# Mutations in a minibinder against a Klenkia WXG100 protein

The target is the WXG100 family type VII secretion target from Klenkia.

Target sequence: MSYDSVRIDPDAAAAALQAWQASAAQLRQTVMQCSGAIEAAEGAQPWGGDSSGREFGTTYLEGAEPSRGAVSSLAGQFEEVGQQVETAVQASLASDGEQASSLASTQGTLDSL

Starting binder sequence: SPIKALIYILLLLVVLLYVAKLSGKSKEEKEKEKKELRDYEREVMKKNGFSEKNIEHMGNLTDVVIDPTP

In silico complex, binder last:
Amino acid sequence: MSYDSVRIDPDAAAAALQAWQASAAQLRQTVMQCSGAIEAAEGAQPWGGDSSGREFGTTYLEGAEPSRGAVSSLAGQFEEVGQQVETAVQASLASDGEQASSLASTQGTLDSL
Amino acid sequence: SPIKALIYILLLLVVLLYVAKLSGKSKEEKEKEKKELRDYEREVMKKNGFSEKNIEHMGNLTDVVIDPTP
């Protein structure tokens, strides 16, 4: 029967891609919202102006901007990976569609062992 | 120290994820989760040898991030 491990199920692939893309969009939105809240909080300087507060603030702020940049870049790369996978899946489905248009899926499976 | 900066940033990432999860929760549930987050943050900082003053400053920053005053 049809239990080849190489074949892509189009419905399962589409569902997985939609879930990935939804997750990537949610991650990007979350990063943007939280970065805005953090920047506003930094502007309030809640650590105060005494010597221990200034030491905390200096240490924190020196790490803050690079860290927000890194998180934003990671969210973008996560979304980009999803788009690359979508492209690869669409190319694979187009190839499988040509082979499956007749009853040749068992005969015309060029990639199976 | 670079270790202190790393821990501040890791806690802030936790705060980011927590803030994202607050959407749609009741006020009572939000208050409970804020306290749990603050307790977690304090525990992590104590285990890593932060002074009480630094823990207080981090908590003040976390409070503003969680519930910003307009």

Every structure and outcome here is a computed prediction, with no experimental confirmation.

1. With the starting binder as the template, does mutating its Val15 to Leu raise, lower or preserve predicted binding? It raises it greatly, and this variant becomes the template. In helix 1, Val15 has no steady target contact, whereas leucine just reaches target Ile38. Binder Leu61 also trades contact with target Phe56 for Glu42. The longer side chain may extend the hydrophobic interface, though these small changes hardly explain so large a gain.

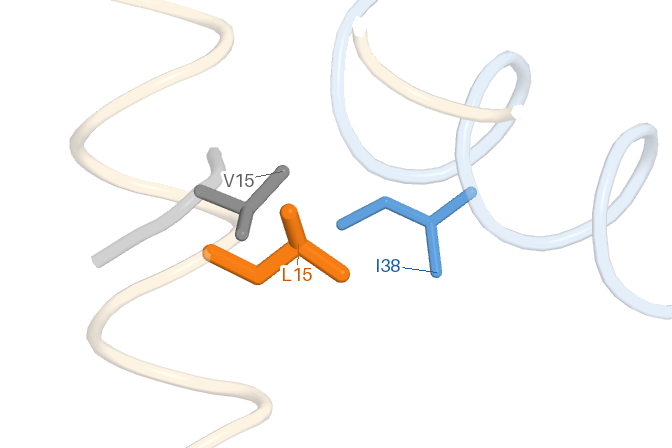
Val15 to Leu beside target Ile38, with the old side chain gray, the new one orange and target residues blue. Throughout, dashed lines are the polar contacts of just the one model drawn; the text follows the consensus of the predictions, so the two can differ.

2. Would Ile9 to Ser with Leu61 to Trp make predicted binding worse or better? Far worse, so the template stays. In helix 1, position 9 exchanges packing on target Gly63 for a hydrogen bond to Ser67. In helix 3, tryptophan keeps leucine's target partners and adds Ile38, Phe56 and a hydrogen bond to Tyr60. However, binder His57 and Asn60 lose target Trp47 and Pro46, respectively. The bulky ring may displace its neighbors, but either mutation could be responsible.

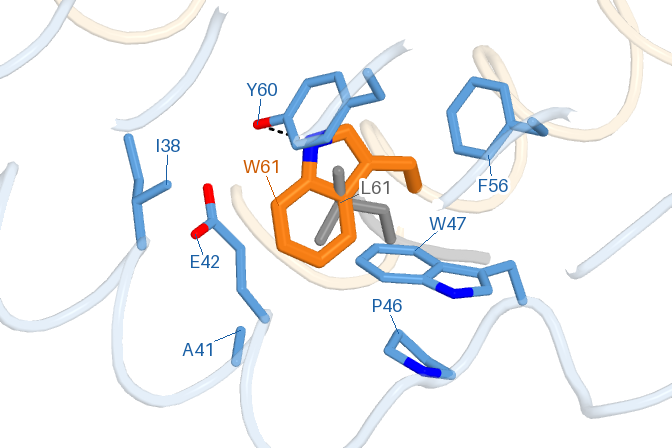
Leu61 to Trp among target Ile38, Pro46, Trp47, Phe56 and Tyr60.

3. Is Leu12 to Tyr with Ser23 to Lys predicted to be affinity-enhancing, affinity-reducing or neutral? Strongly affinity-enhancing, and both mutations join the template. In helix 1, Tyr12 keeps target Ile38 and Ala64, gives up Tyr60, and reaches Ser67 and Arg68, hydrogen-bonding to the latter. Loop position 23, previously without a steady partner, hydrogen-bonds to target Gln33. Binder Met58 gains target Tyr60, while binder His57 loses packing on target Ser52. Either new hydrogen bond could contribute.

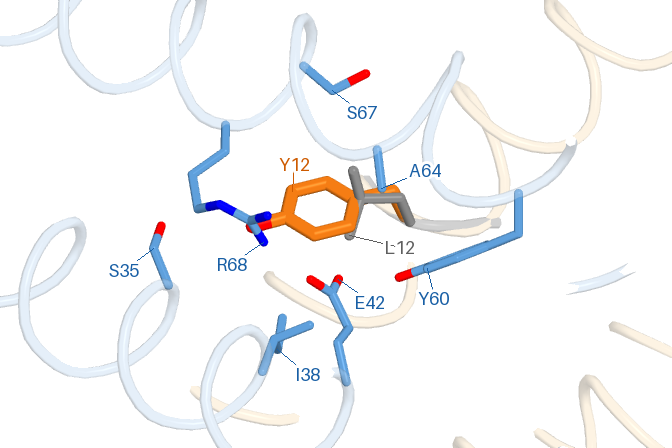
Leu12 to Tyr near target Ile38, Tyr60, Ala64, Ser67 and Arg68.

4. Claim: a variant with Leu16 to Pro and Lys23 to Val is predicted to bind about as well as the template. True or false? False; it fares far worse and is dropped. Binder Leu16 lies against target Cys34, Ile38 and Val71, and binder Lys23 bonds to target Gln33, but the variant cannot be placed reliably. Proline lacks a backbone amide hydrogen and probably disrupts helix 1, although its effect is not isolated.

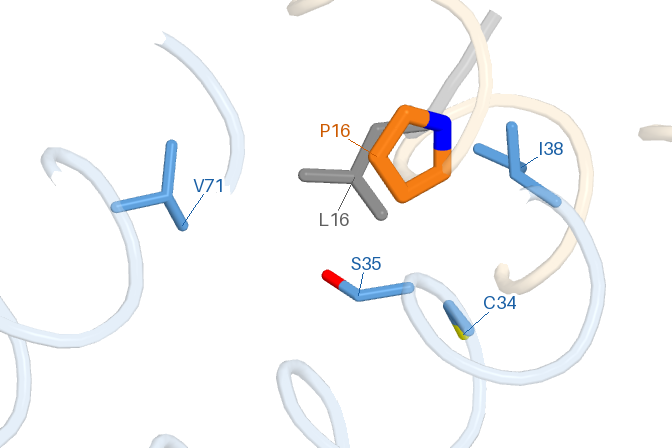
Leu16 to Pro, laid onto the template's pose, near target Cys34, Ile38 and Val71.

5. Does Leu61 to Tyr raise, lower or preserve modelled binding? It lowers it sharply, so leucine stays. Leucine packs against target Ala41, Glu42, Pro46, Trp47 and Tyr60. Tyrosine adds a hydrogen bond to Glu42 but loses Ala41, and binder Asn60 again loses target Pro46. This pocket seems to suit a compact aliphatic side chain better than a large ring.

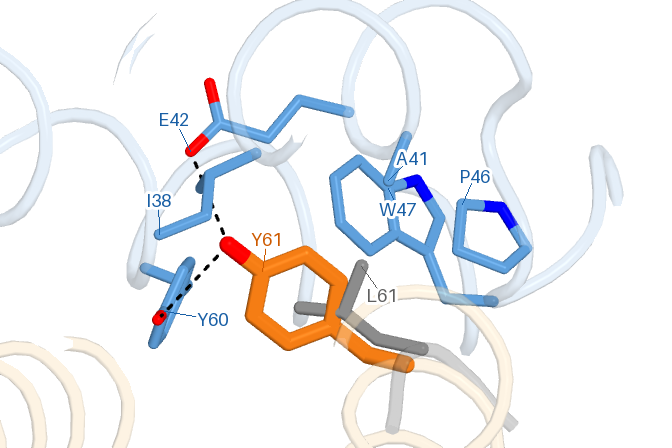
Leu61 to Tyr among target Ala41, Glu42, Pro46, Trp47 and Tyr60.

6. Would Asn54 to Asp be expected to make binding worse or better? Neither, and the template is unchanged. In helix 3, Asn54 rests on target Phe56, which aspartate only grazes. That contact appears to matter little.

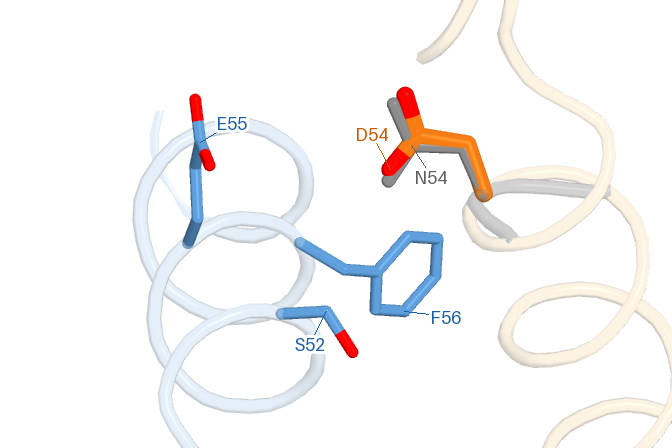
Asn54 to Asp near target Ser52, Glu55 and Phe56.

7. How should Asn54 to Gln with Leu61 to Pro be classed for predicted affinity: enhancing, reducing or neutral? Strongly reducing, and neither is kept. No dependable complex emerges, so the fate of Asn54's contact with target Phe56 is unknown. Proline plausibly both distorts helix 3 and underfills leucine's pocket, though glutamine may share the blame.

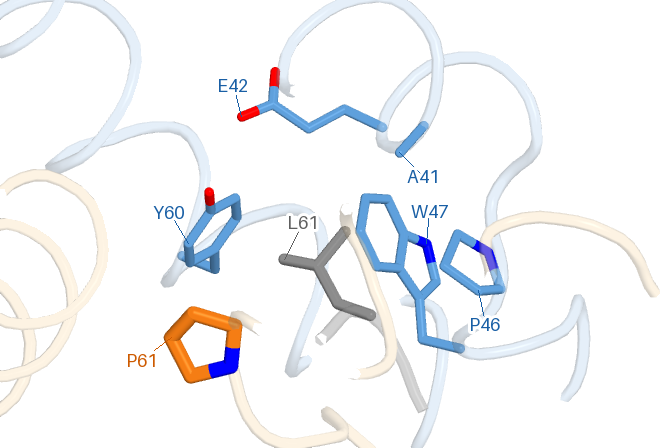
Leu61 to Pro, laid onto the template's pose, among target Ala41, Pro46, Trp47 and Tyr60.

8. Claim: the Val19 to Ser variant and the template have about equal predicted affinity. True or false? True, so valine stays. In helix 1, serine keeps valine's contact with target Cys34 but loses Ile38. Binder Lys23 gains target Cys34, and binder Val65 loses target Ala41. A hydrophobic side chain seems optional at position 19.

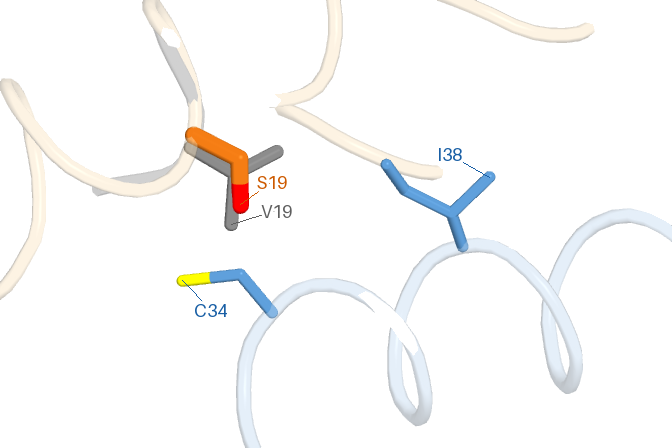
Val19 to Ser beside target Cys34 and Ile38.

9. Does Tyr12 to His with Lys23 to Leu raise, lower or preserve computed binding? It preserves it, and the template stands. Histidine loses target Ser67 but keeps the hydrogen bond to Arg68 and adds one to Tyr60. Leu23 replaces the bond to target Gln33 with packing on Cys34. Another polar ring may substitute for tyrosine, although the two mutations could offset each other.

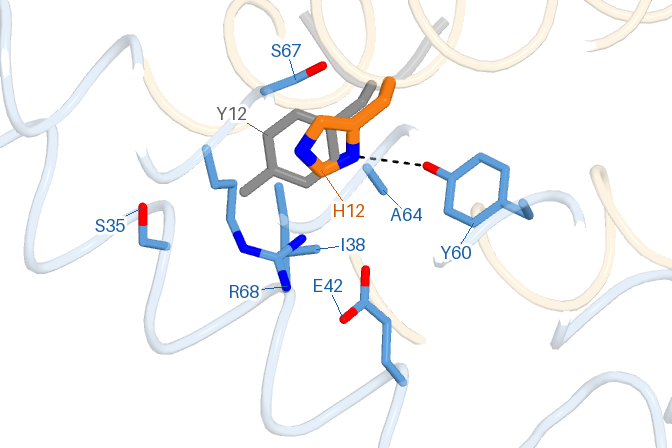
Tyr12 to His near target Ile38, Tyr60, Ser67 and Arg68.

10. Would Leu17 to Tyr with His57 to Lys make predicted binding worse or better? Neither, so the template is retained. Position 17, in helix 1, has no lasting target contact with either side chain. In helix 3, Lys57 keeps histidine's hydrogen bond to the target Trp47 backbone, loses those to Ser52 and Gly53, and forms a salt bridge with Asp50. The charge pairing may make up for the lost bonds.

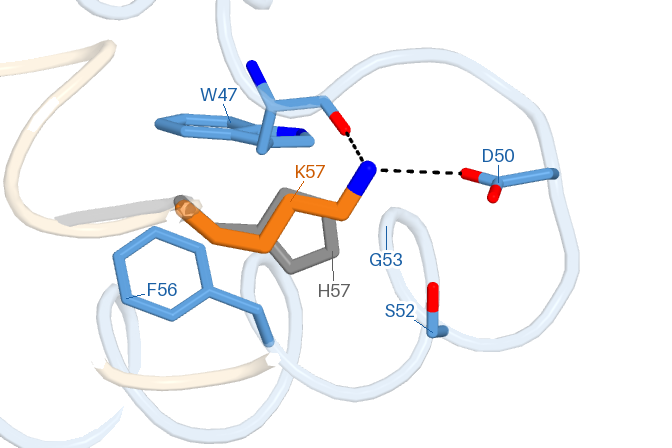
His57 to Lys among target Trp47, Asp50, Ser52, Gly53 and Phe56.

11. Is Asn60 to Ser modelled as affinity-enhancing, affinity-reducing or neutral? Neutral, and asparagine stays. Both side chains rest against target Pro46 from helix 3, which suggests that this contact does not need the amide group.

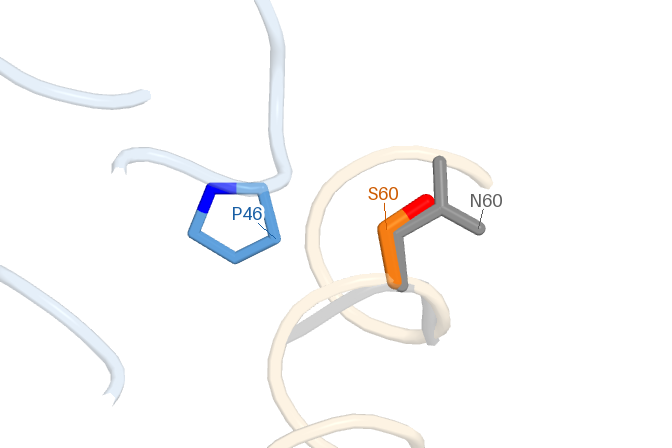
Asn60 to Ser beside target Pro46.

12. Claim: His57 to Lys alone leaves predicted binding about equal to the template's. True or false? True, and histidine stays. Lysine again trades hydrogen bonds to target Ser52 and Gly53 for the Asp50 salt bridge, while still lying against Trp47 and Phe56. The exchange looks even without any help from binder position 17.

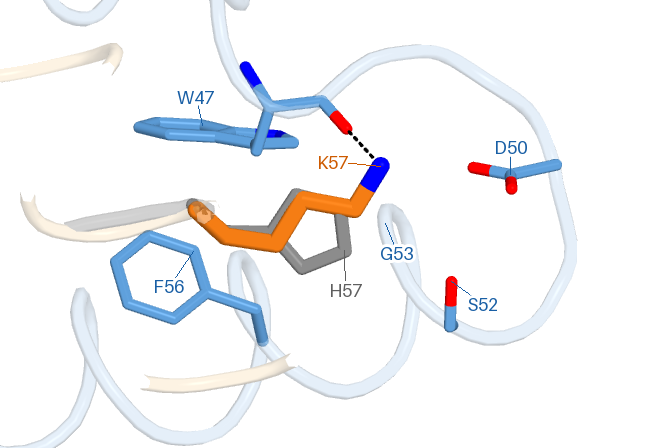
His57 to Lys near target Trp47, Asp50, Ser52, Gly53 and Phe56.

13. Does Ala20 to Lys raise, lower or preserve expected binding? It preserves it and is not carried forward. In helix 1, alanine brushes target Thr30 and Cys34, whereas lysine packs against Thr30 alone. This position probably lies at the rim, where a long charged side chain can reach solvent.

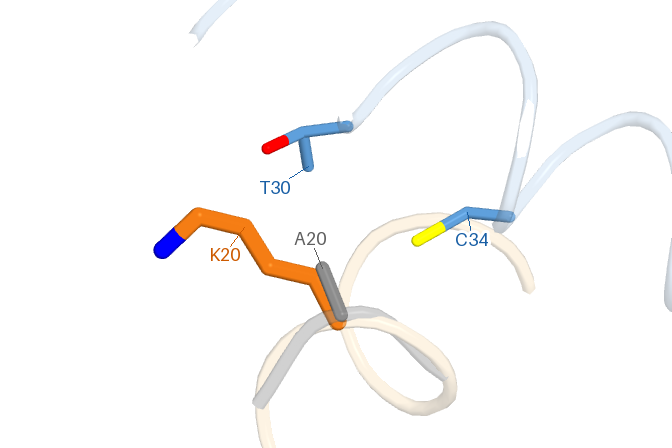
Ala20 to Lys beside target Thr30 and Cys34.

14. Would Leu16 to Ala with Asn60 to Gly make modelled binding worse or better? Neither, and the template holds. Ala16 loses target Val71 and only skims Cys34 and Ile38, while Gly60 scarcely meets target Pro46. Since alanine is tolerated here, the drop in step 4 more likely reflects proline's backbone effect than lost leucine packing.

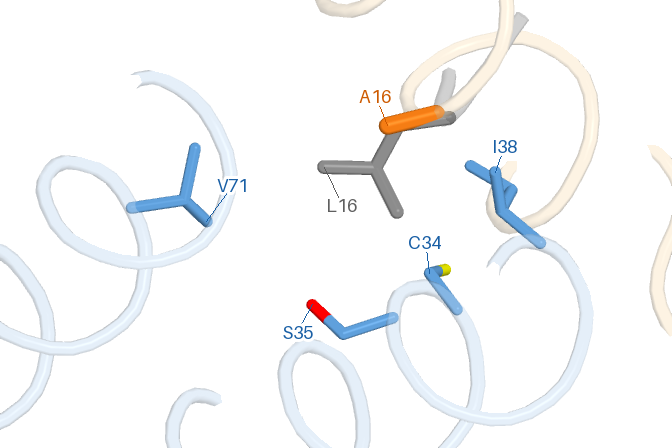
Leu16 to Ala near target Cys34, Ile38 and Val71.

15. Is Tyr8 to Phe with Tyr12 to Leu predicted to enhance affinity, reduce it or be neutral? To reduce it greatly, so both tyrosines stay. In helix 1, Phe8 retains target Phe56, Thr59 and Tyr60. Leu12 regains target Tyr60 but loses Ser67 and Arg68, including the hydrogen bond. Binder Val19 and Met58 also lose target Ile38 and Tyr60, respectively. Together with steps 3 and 9, this points toward position 12, though no variant changes it alone.

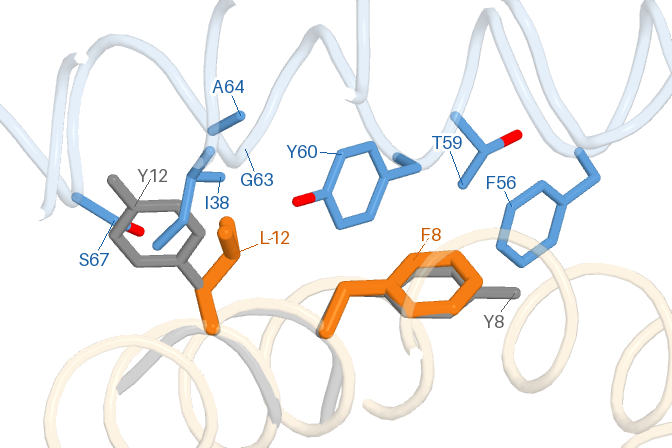
Tyr12 to Leu and Tyr8 to Phe near target Ile38, Phe56, Tyr60 and Ser67.

16. Claim: a variant with Met58 to Phe and Val64 to Trp roughly matches the template in predicted binding. True or false? True, and neither is adopted. In helix 3, Phe58 touches target Phe56 and Tyr60 as methionine does, while Trp64 keeps target Ala41 and Pro46 and adds Ala44. There seems to be room for bulk here, but no reward for it.

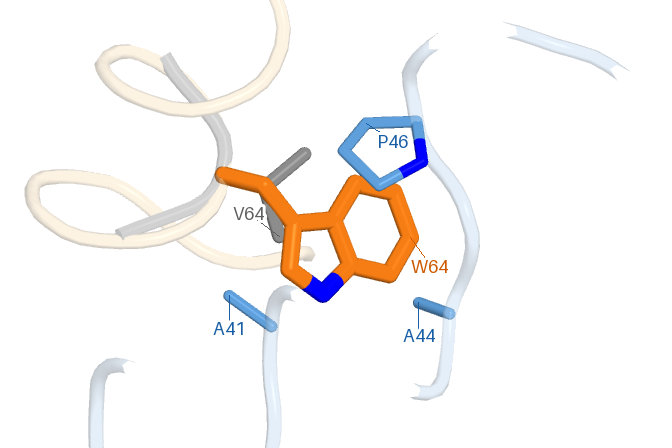
Val64 to Trp beside target Ala41, Ala44 and Pro46.

17. Does Tyr8 to Trp raise, lower or preserve predicted binding? It preserves it, and tyrosine stays. Both rings cover target Phe56, Thr59 and Tyr60, suggesting that packing matters more here than the hydroxyl group.

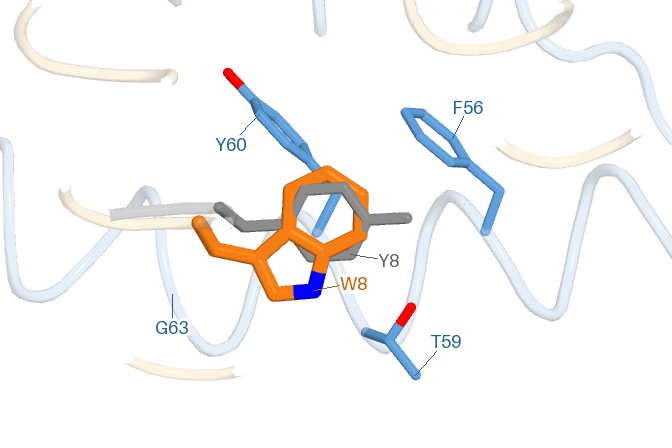
Tyr8 to Trp near target Phe56, Thr59, Tyr60 and Gly63.

18. Would Met58 to Ala make computed binding worse or better? Neither, leaving the template as it is. Alanine keeps target Phe56 but loses Tyr60. Meanwhile, binder Tyr12 picks up target Tyr60 and binder His57 gains packing on target Ser52, which may compensate.

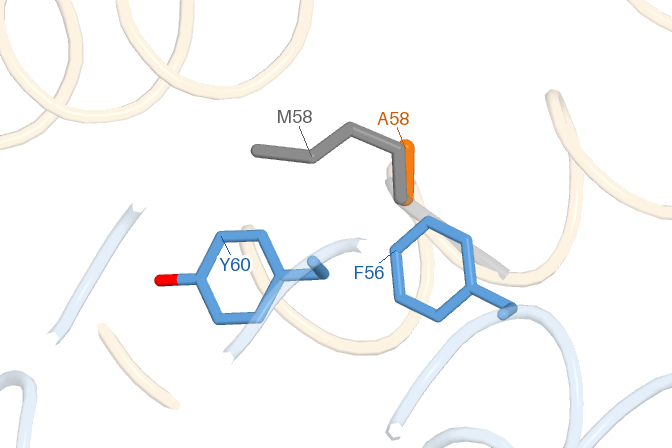
Met58 to Ala beside target Phe56 and Tyr60.

The best design overall is the template from step 3, carrying Val15 to Leu, Leu12 to Tyr and Ser23 to Lys. It is predicted to bind far better than the starting binder, with a confidently modelled interface.

Final binder sequence: SPIKALIYILLYLVLLLYVAKLKGKSKEEKEKEKKELRDYEREVMKKNGFSEKNIEHMGNLTDVVIDPTP

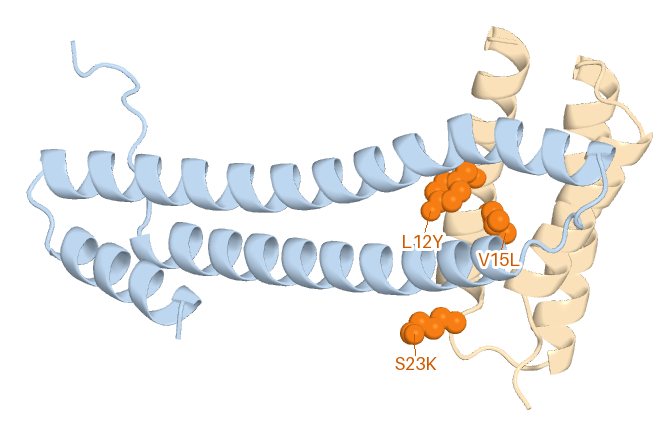
The final complex, with the target pale blue, the binder pale orange and side chains that differ from the start as orange spheres.

The predictions favor a binder whose helices 1 and 3 cover the hydrophobic surface around target Ile38, Ala41, Pro46, Trp47, Phe56 and Tyr60. The clearest preferences are for leucine at binder position 15, reaching target Ile38, and leucine at binder position 61. Paired mutations suggest a polar ring, tyrosine or histidine, at position 12 to hydrogen-bond with target Arg68. Binder position 8 accepts tyrosine or tryptophan, and position 57 accepts histidine or lysine against the target Trp47 backbone. Lysine at position 23 reaches target Gln33, but may be dispensable.

Binder positions 19, 20, 54, 58, 60 and 64 each tolerate some change without predicted gain. The predictions disfavor tyrosine at position 61, as well as the combinations that put tryptophan there, return position 12 to leucine, or place proline in either contacting helix. An added hydrogen bond appears not to pay for a poorer fit around binder position 61.